Amino acid changes in a minibinder modelled against NusB

The surface covered by the binder is a set of β-strands and their connecting loops, hydrophobic in the middle and bordered by charged residues, together with a neighbouring helical region. It belongs to a protein from unclassified Chloroflexota annotated as the antitermination protein NusB, and the sequence used may be a single domain.

Target sequence: MGKTLRNPGRVKFQATIIDAGSGGAYVEFPFNTEELFSTTGRVPVRVSFEGVPYRGSMVRMGSERHILIVLKEIRAKIQKTFGDEIEIVVELDEQPREIVLADDIQEELEKNAIAQAAFLKLAYSHQREYVLWIEAAKKDETRRRRIEKMITKLLNADT

Starting binder sequence: NEEELKERLRDRFLSLYDPAIYNDVSFEELRDVYEAIKKVFDKDDVAVFKKLFEFVKKEREKRQ

The 64-residue binder has three helices, of which the first and third make most of the initial contacts. All structures and changes in binding described here come from computation, not experiment. Each mutant is compared with the parent sequence, meaning the best design up to that point. Changes are always made in the binder.

(1) Glu7Leu with Asp45Phe is predicted to be strongly deleterious, and no reliable complex is obtained. Glu7 only grazes target Arg55, whereas Asp45 in helix 3 lies against target Leu71 and hydrogen-bonds to the Lys72 backbone. A phenyl ring cannot form that bond, a plausible cost, although the two changes are not separated.

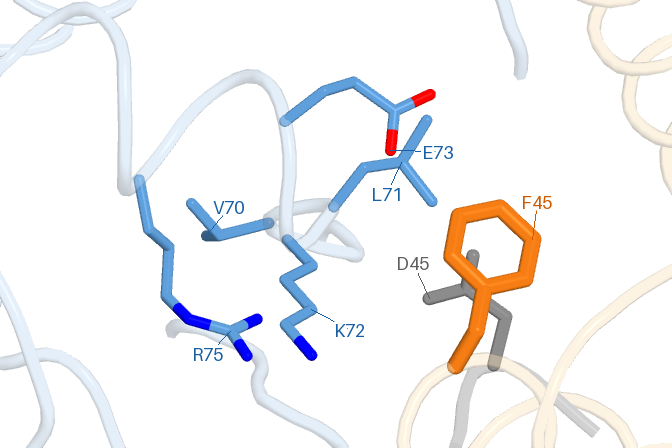
Asp45Phe near target Leu71 and Lys72, with the old side chain in gray, the new in orange and target residues in blue. The close-ups each come from a single predicted structure, whose polar contacts are dashed; only those that persist from model to model count as bonds in the text.

(2) The Ser15Gly, Leu52Lys mutant is far inferior by the score and cannot be placed with confidence. Ser15 has only marginal contacts, but Leu52 rests on target Val59 and Met61. Lysine would bring a charge onto this hydrophobic patch, while glycine may weaken helix 1.

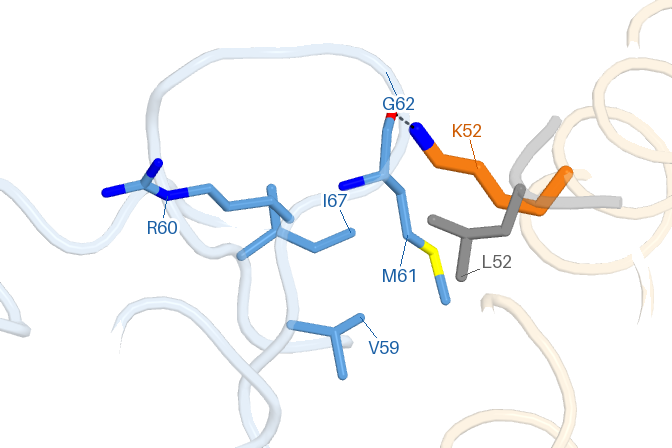
Leu52Lys beside target Val59, Met61 and Ile67.

(3) Arg12Tyr with Val48Met is predicted to be deleterious. Tyr12 keeps the contact with target Glu129 and adds Arg128 and Leu132, and binder Leu9 also reaches Leu132. Met48 retains target Ile69 but exchanges Gly24 and Ala25 for Tyr26 and Met61. Binder Tyr17 loses its hydrogen bond to the target Arg60 backbone, and Leu52 leaves Val59, suggesting that the new side chains disturb the central fit.

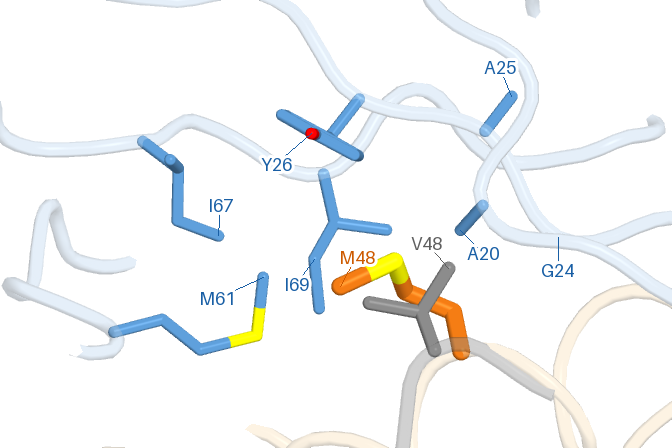
Val48Met among target Gly24, Ala25, Tyr26, Met61 and Ile69.

(4) Combining Arg8Trp and Pro19Trp is predicted to be highly deleterious, leaving the binding mode uncertain. Arg8 forms a salt bridge with target Glu135, though it also sits near the like-charged Arg128; Pro19 has no stable partner. Either the lost bridge or the bulk of two indole rings could be responsible.

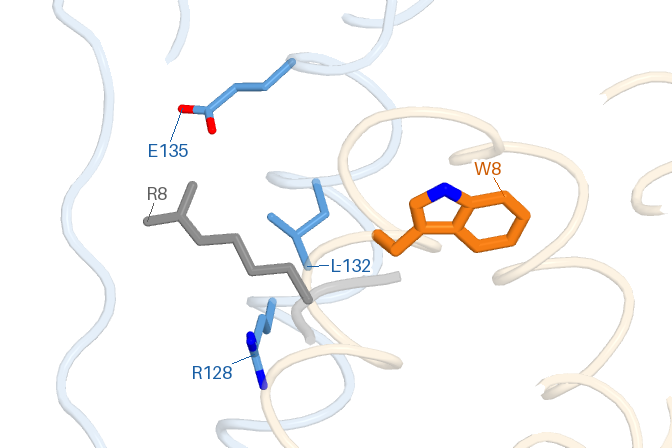
Arg8Trp, superimposed on the parent pose, near target Arg128, Leu132 and Glu135.

(5) The Leu14Ala, Phe49Pro mutant is inferior by the score. Leu14 packs against target Ser57 and Val59, and Phe49 against Ile69, but their replacements only brush these residues. The binder moves, and its Ala47 leaves target Ser22. Reduced hydrophobic packing is a likely cause, and proline may also distort helix 3.

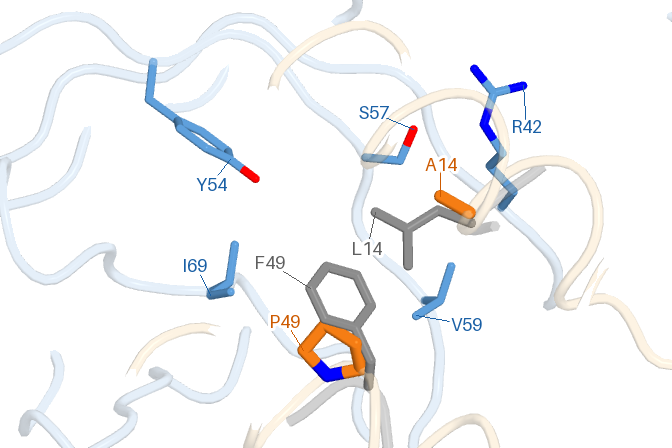
Leu14Ala and Phe49Pro opposite target Ser57, Val59 and Ile69.

(6) Asp44Ala is predicted to be beneficial and enters the parent sequence. Alanine, early in helix 3, preserves the packing on target Gly23 and the backbone-to-backbone hydrogen bond with Gly24, but gives up a salt bridge to Lys72. Since binder Asp42 already pairs with that lysine, a second carboxylate may not repay the cost of shedding water against the glycines.

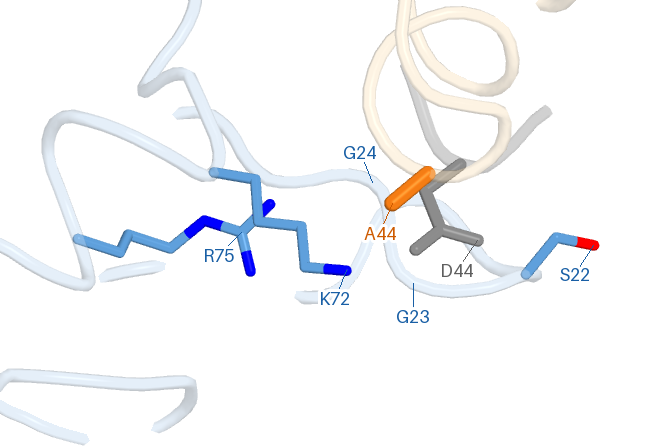
Asp44Ala beside target Gly23, Gly24 and Lys72.

(7) By the score, Glu29Phe is inferior to this new parent. Glu29 in helix 2 lightly touches target Leu132, whereas phenylalanine finds no lasting partner and the binder shifts. The ring appears to add hydrophobic surface without burying it against the target.

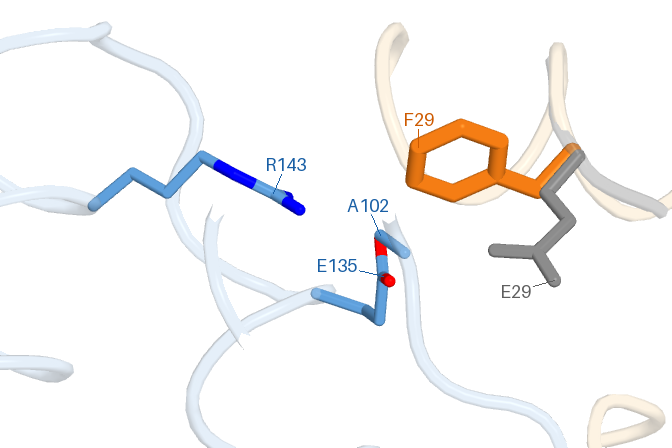
Glu29Phe near target Ala102, Glu135 and Arg143, with the parent superimposed on the new pose.

(8) Leu14Ile with Leu16Ile is predicted to be strongly deleterious. Ile14 keeps target Val59 but trades Ser57 for Arg42, neither residue at position 16 has a persistent contact, and the pose changes. β-Branched side chains suit helices less well than leucine, so two together may unsettle helix 1.

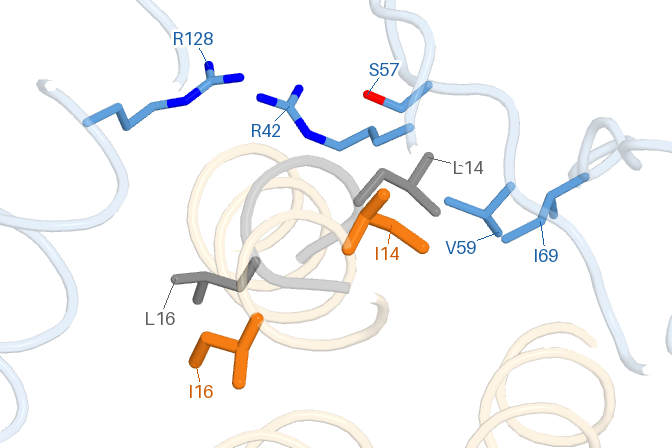
Leu14Ile and Leu16Ile with target Arg42, Ser57, Val59 and Arg128.

(9) The Phe41Leu, Phe55Tyr mutant is superior by the score and becomes the parent sequence. Loop residue 41 loses a faint contact with target Leu71, while Tyr55 covers Met61 as well as Gly62. Binder Arg10 moves from target Tyr54 and the Arg55 backbone to Leu71, and Ala44 replaces Asp42 in packing against Lys72. Fuller coverage of the Met61 loop may help, but neither change is tested alone.

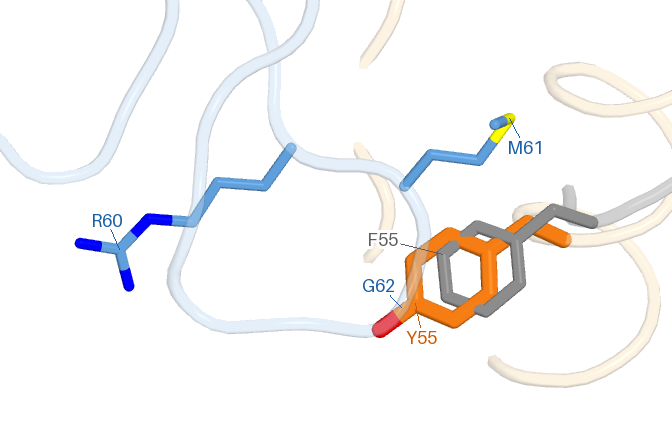
Phe55Tyr beside target Arg60, Met61 and Gly62.

(10) For Asp42Tyr with Lys51Glu, the predicted effect is severely deleterious, and no dependable pose emerges. Tyrosine cannot maintain the salt bridge from Asp42 to target Lys72. Lys51 lies across target Ala20 and Met61, presumably using its aliphatic stem, which the shorter glutamate would imitate poorly.

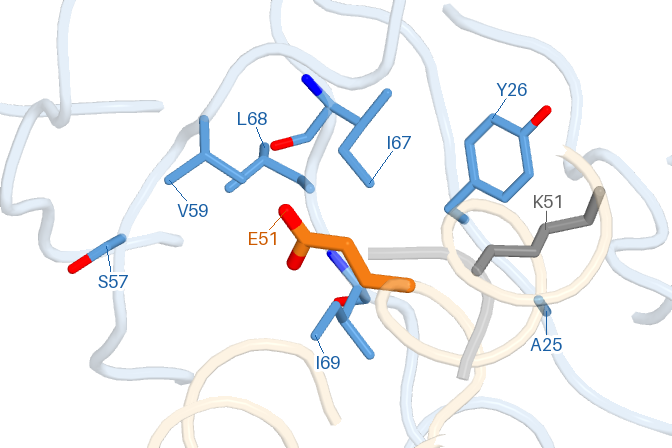
Lys51Glu, superimposed on the parent pose, with target Ala25, Val59, Ile67 and Ile69.

(11) Glu3Gln with Leu16Phe is far inferior by the score. Glutamine removes a like-charge pairing with target Glu73, but Phe16 loses the contact that Leu16 now makes with Arg128. Binder Asp11 and Ser15 gain hydrogen bonds to Arg128. Tyr17 exchanges its bond to the target Arg60 backbone for a main-chain bond to Arg42, and Ala44 leaves Lys72. The new bonds apparently fail to compensate.

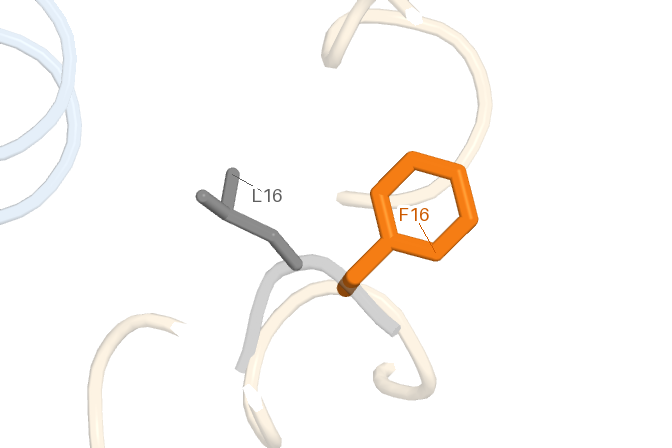
Leu16Phe, with the parent superimposed on the new pose and no target residue close enough to draw.

(12) The pair Glu29Ile and Phe49Trp is predicted to be strongly deleterious, with no trustworthy placement of the binder. In the parent, Glu29 packs against target Leu132 and Phe49 against Ile69. Tryptophan may be too large for the latter site, although removing Glu29 is also unfavourable in mutant 7.

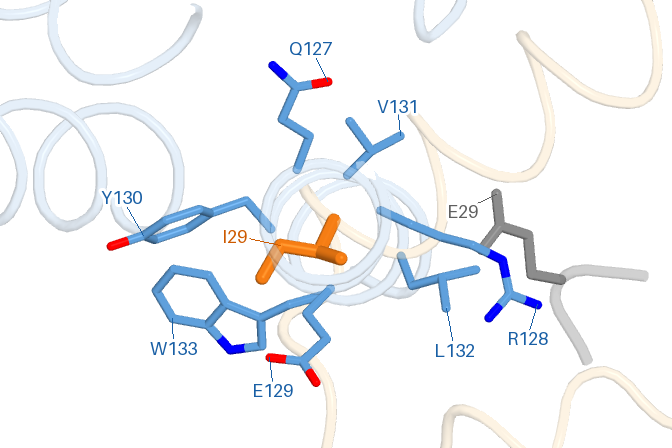
Glu29Ile, superimposed on the parent pose, near target Arg128, Glu129 and Leu132.

(13) Asp11Tyr with Ala44Tyr scores as far inferior, and the complex is again unresolved. The first change removes the charge that pairs with target Arg97. The second puts a large ring where alanine fits closely against target Gly23 and Lys72, and could force apart the backbone hydrogen bond with Gly24.

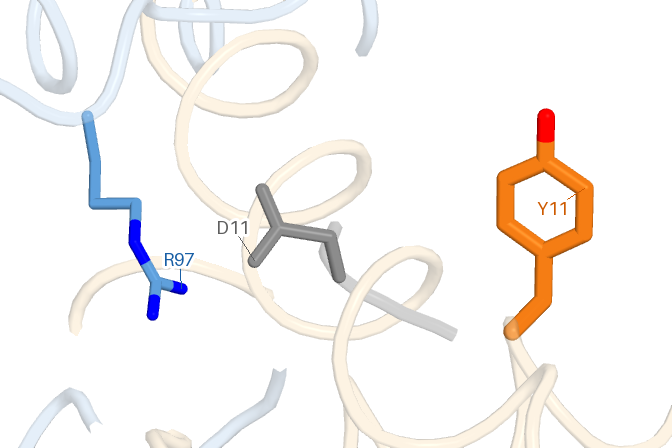
Asp11Tyr, superimposed on the parent pose, near target Arg97.

(14) Arg12Lys with Glu28Ile is predicted to be highly deleterious. Arg12 just reaches target Val100 and Val131, while Lys12 and both residues at position 28 lack consistent contacts. The binder shifts, but these small contact differences do not explain so large an effect.

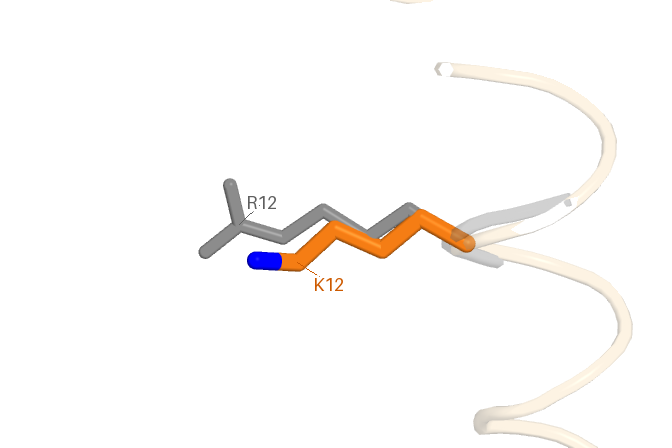
Arg12Lys, with the parent superimposed on the new pose and no target residue within drawing range.

(15) Pro19Arg with Ala36Lys is predicted to be beneficial, and both are adopted into the parent sequence. Neither original residue engages the target steadily. In a shifted pose, Arg19 packs against target Leu132 and Lys36 in helix 2 forms a salt bridge with Asp103. These long side chains seem to extend the interface, though their separate contributions are unknown.

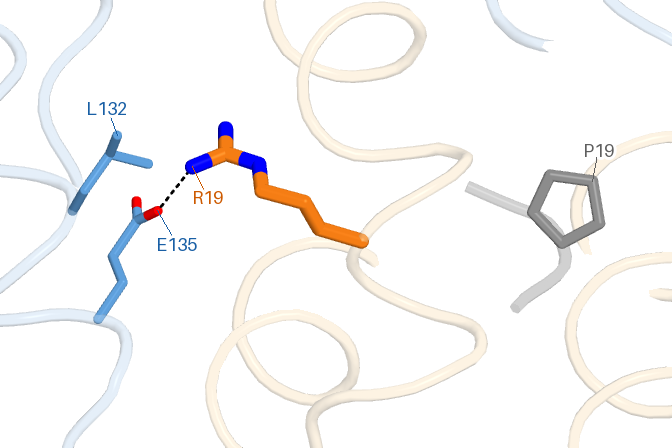
Pro19Arg near target Leu132 and Glu135, with the parent superimposed on the new pose.

(16) Ala44Gly with Ala47Val is predicted to be neutral and is not retained. Glycine keeps the backbone bond to target Gly24 but loses packing on Gly23 and Lys72, while Val47 adds Ala20 to its Ser22 contact. As the binder shifts, Glu7 pairs with target Arg55, Asp18 meets Gly41 and Leu52 regains Val59. Gains and losses may cancel.

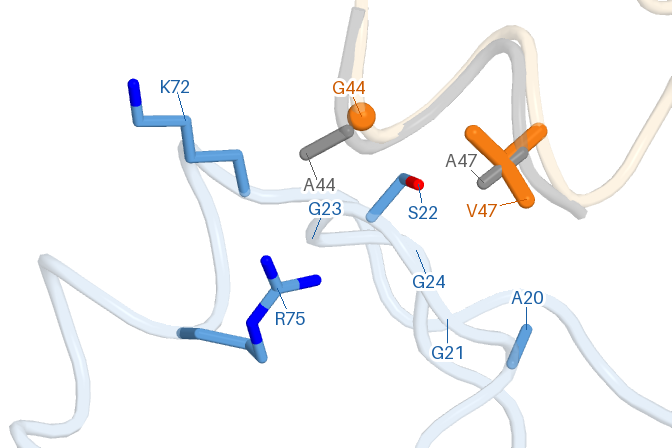
Ala44Gly and Ala47Val along target Ala20 to Gly24, with Lys72 nearby.

(17) The Arg12Ala, Asp45Asn mutant is about equivalent by the score, so the parent stands. Ala12 touches target Val100, as Arg12 now does. Asn45 preserves the Leu71 contact and the bond to the Lys72 backbone, adding one to Glu73, and binder Asp18 reaches target Gly41. Position 45 therefore seems to need hydrogen bonding more than charge.

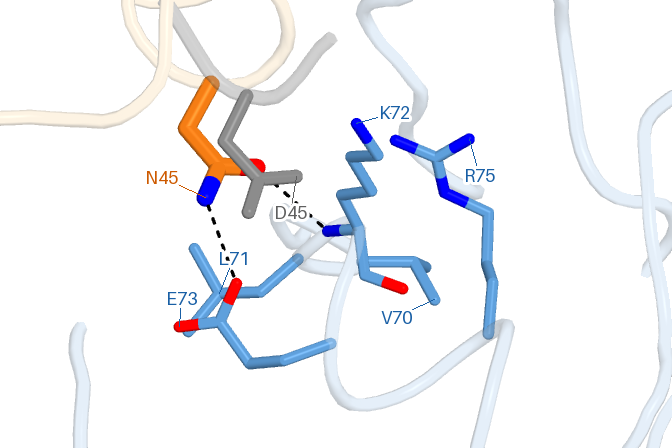
Asp45Asn beside target Leu71, Lys72 and Glu73.

(18) Tyr17Trp with Leu52Tyr is predicted to be deleterious. Trp17 keeps target Val59 and the bond to the Arg60 backbone, adding Met61; Tyr52 extends from Met61 to Val59 and Ile67. Binder Glu7 also pairs with target Arg55, and Tyr55 bonds to the Gly62 backbone. The added contacts do not account for the decline, though two larger rings may crowd the same patch.

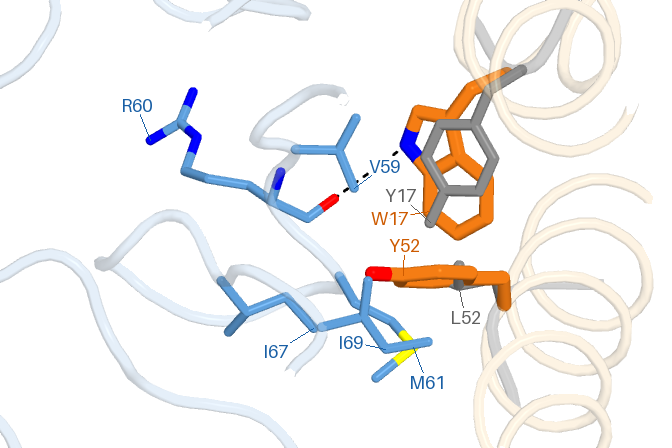
Tyr17Trp and Leu52Tyr around target Val59, Arg60, Met61 and Ile67.

The best design overall is mutant 15, which carries Pro19Arg, Ala36Lys, Phe41Leu, Asp44Ala and Phe55Tyr. It is far superior to the starting sequence by the score, and its interface is modelled with confidence.

Final binder sequence: NEEELKERLRDRFLSLYDRAIYNDVSFEELRDVYEKIKKVLDKADVAVFKKLFEYVKKEREKRQ

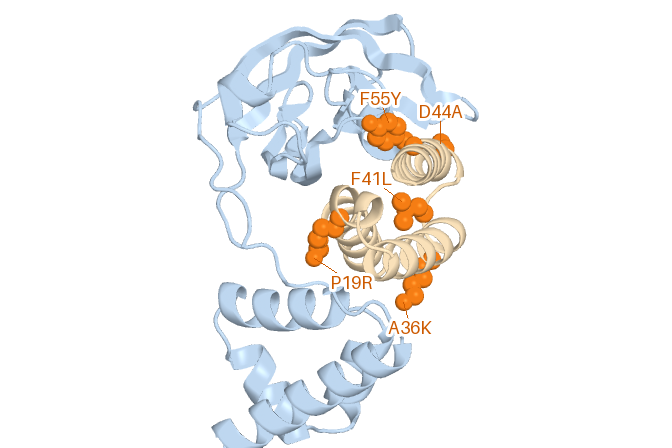
The final complex, with the target in pale blue, the binder in pale orange and side chains that differ from the start as orange spheres.

The predictions favour a closely fitted hydrophobic centre over target Val59, Met61 and Ile69, supplied by binder Leu14, Tyr17, Val48, Phe49 and Leu52, with Lys51 and Tyr55 also covering Met61. Tyr17 additionally hydrogen-bonds to the target Arg60 backbone. Beside target Gly23 and Gly24, binder position 44 suits a small, uncharged residue, and position 45 suits aspartate or asparagine able to bond to the Lys72 backbone. At the rim, the favoured design pairs binder Asp11 with target Arg42 and Arg97, Asp42 with Lys72, and Lys36 with Asp103, and lays Arg19 on Leu132.

The predictions argue against bulkier residues, new charges, proline or truncation in the centre, a large ring at position 44, and hydrophobic replacements for Glu29. Most of this evidence comes from paired changes, so only the preferences for alanine over aspartate at 44 and glutamate over phenylalanine at 29 rest on isolated comparisons.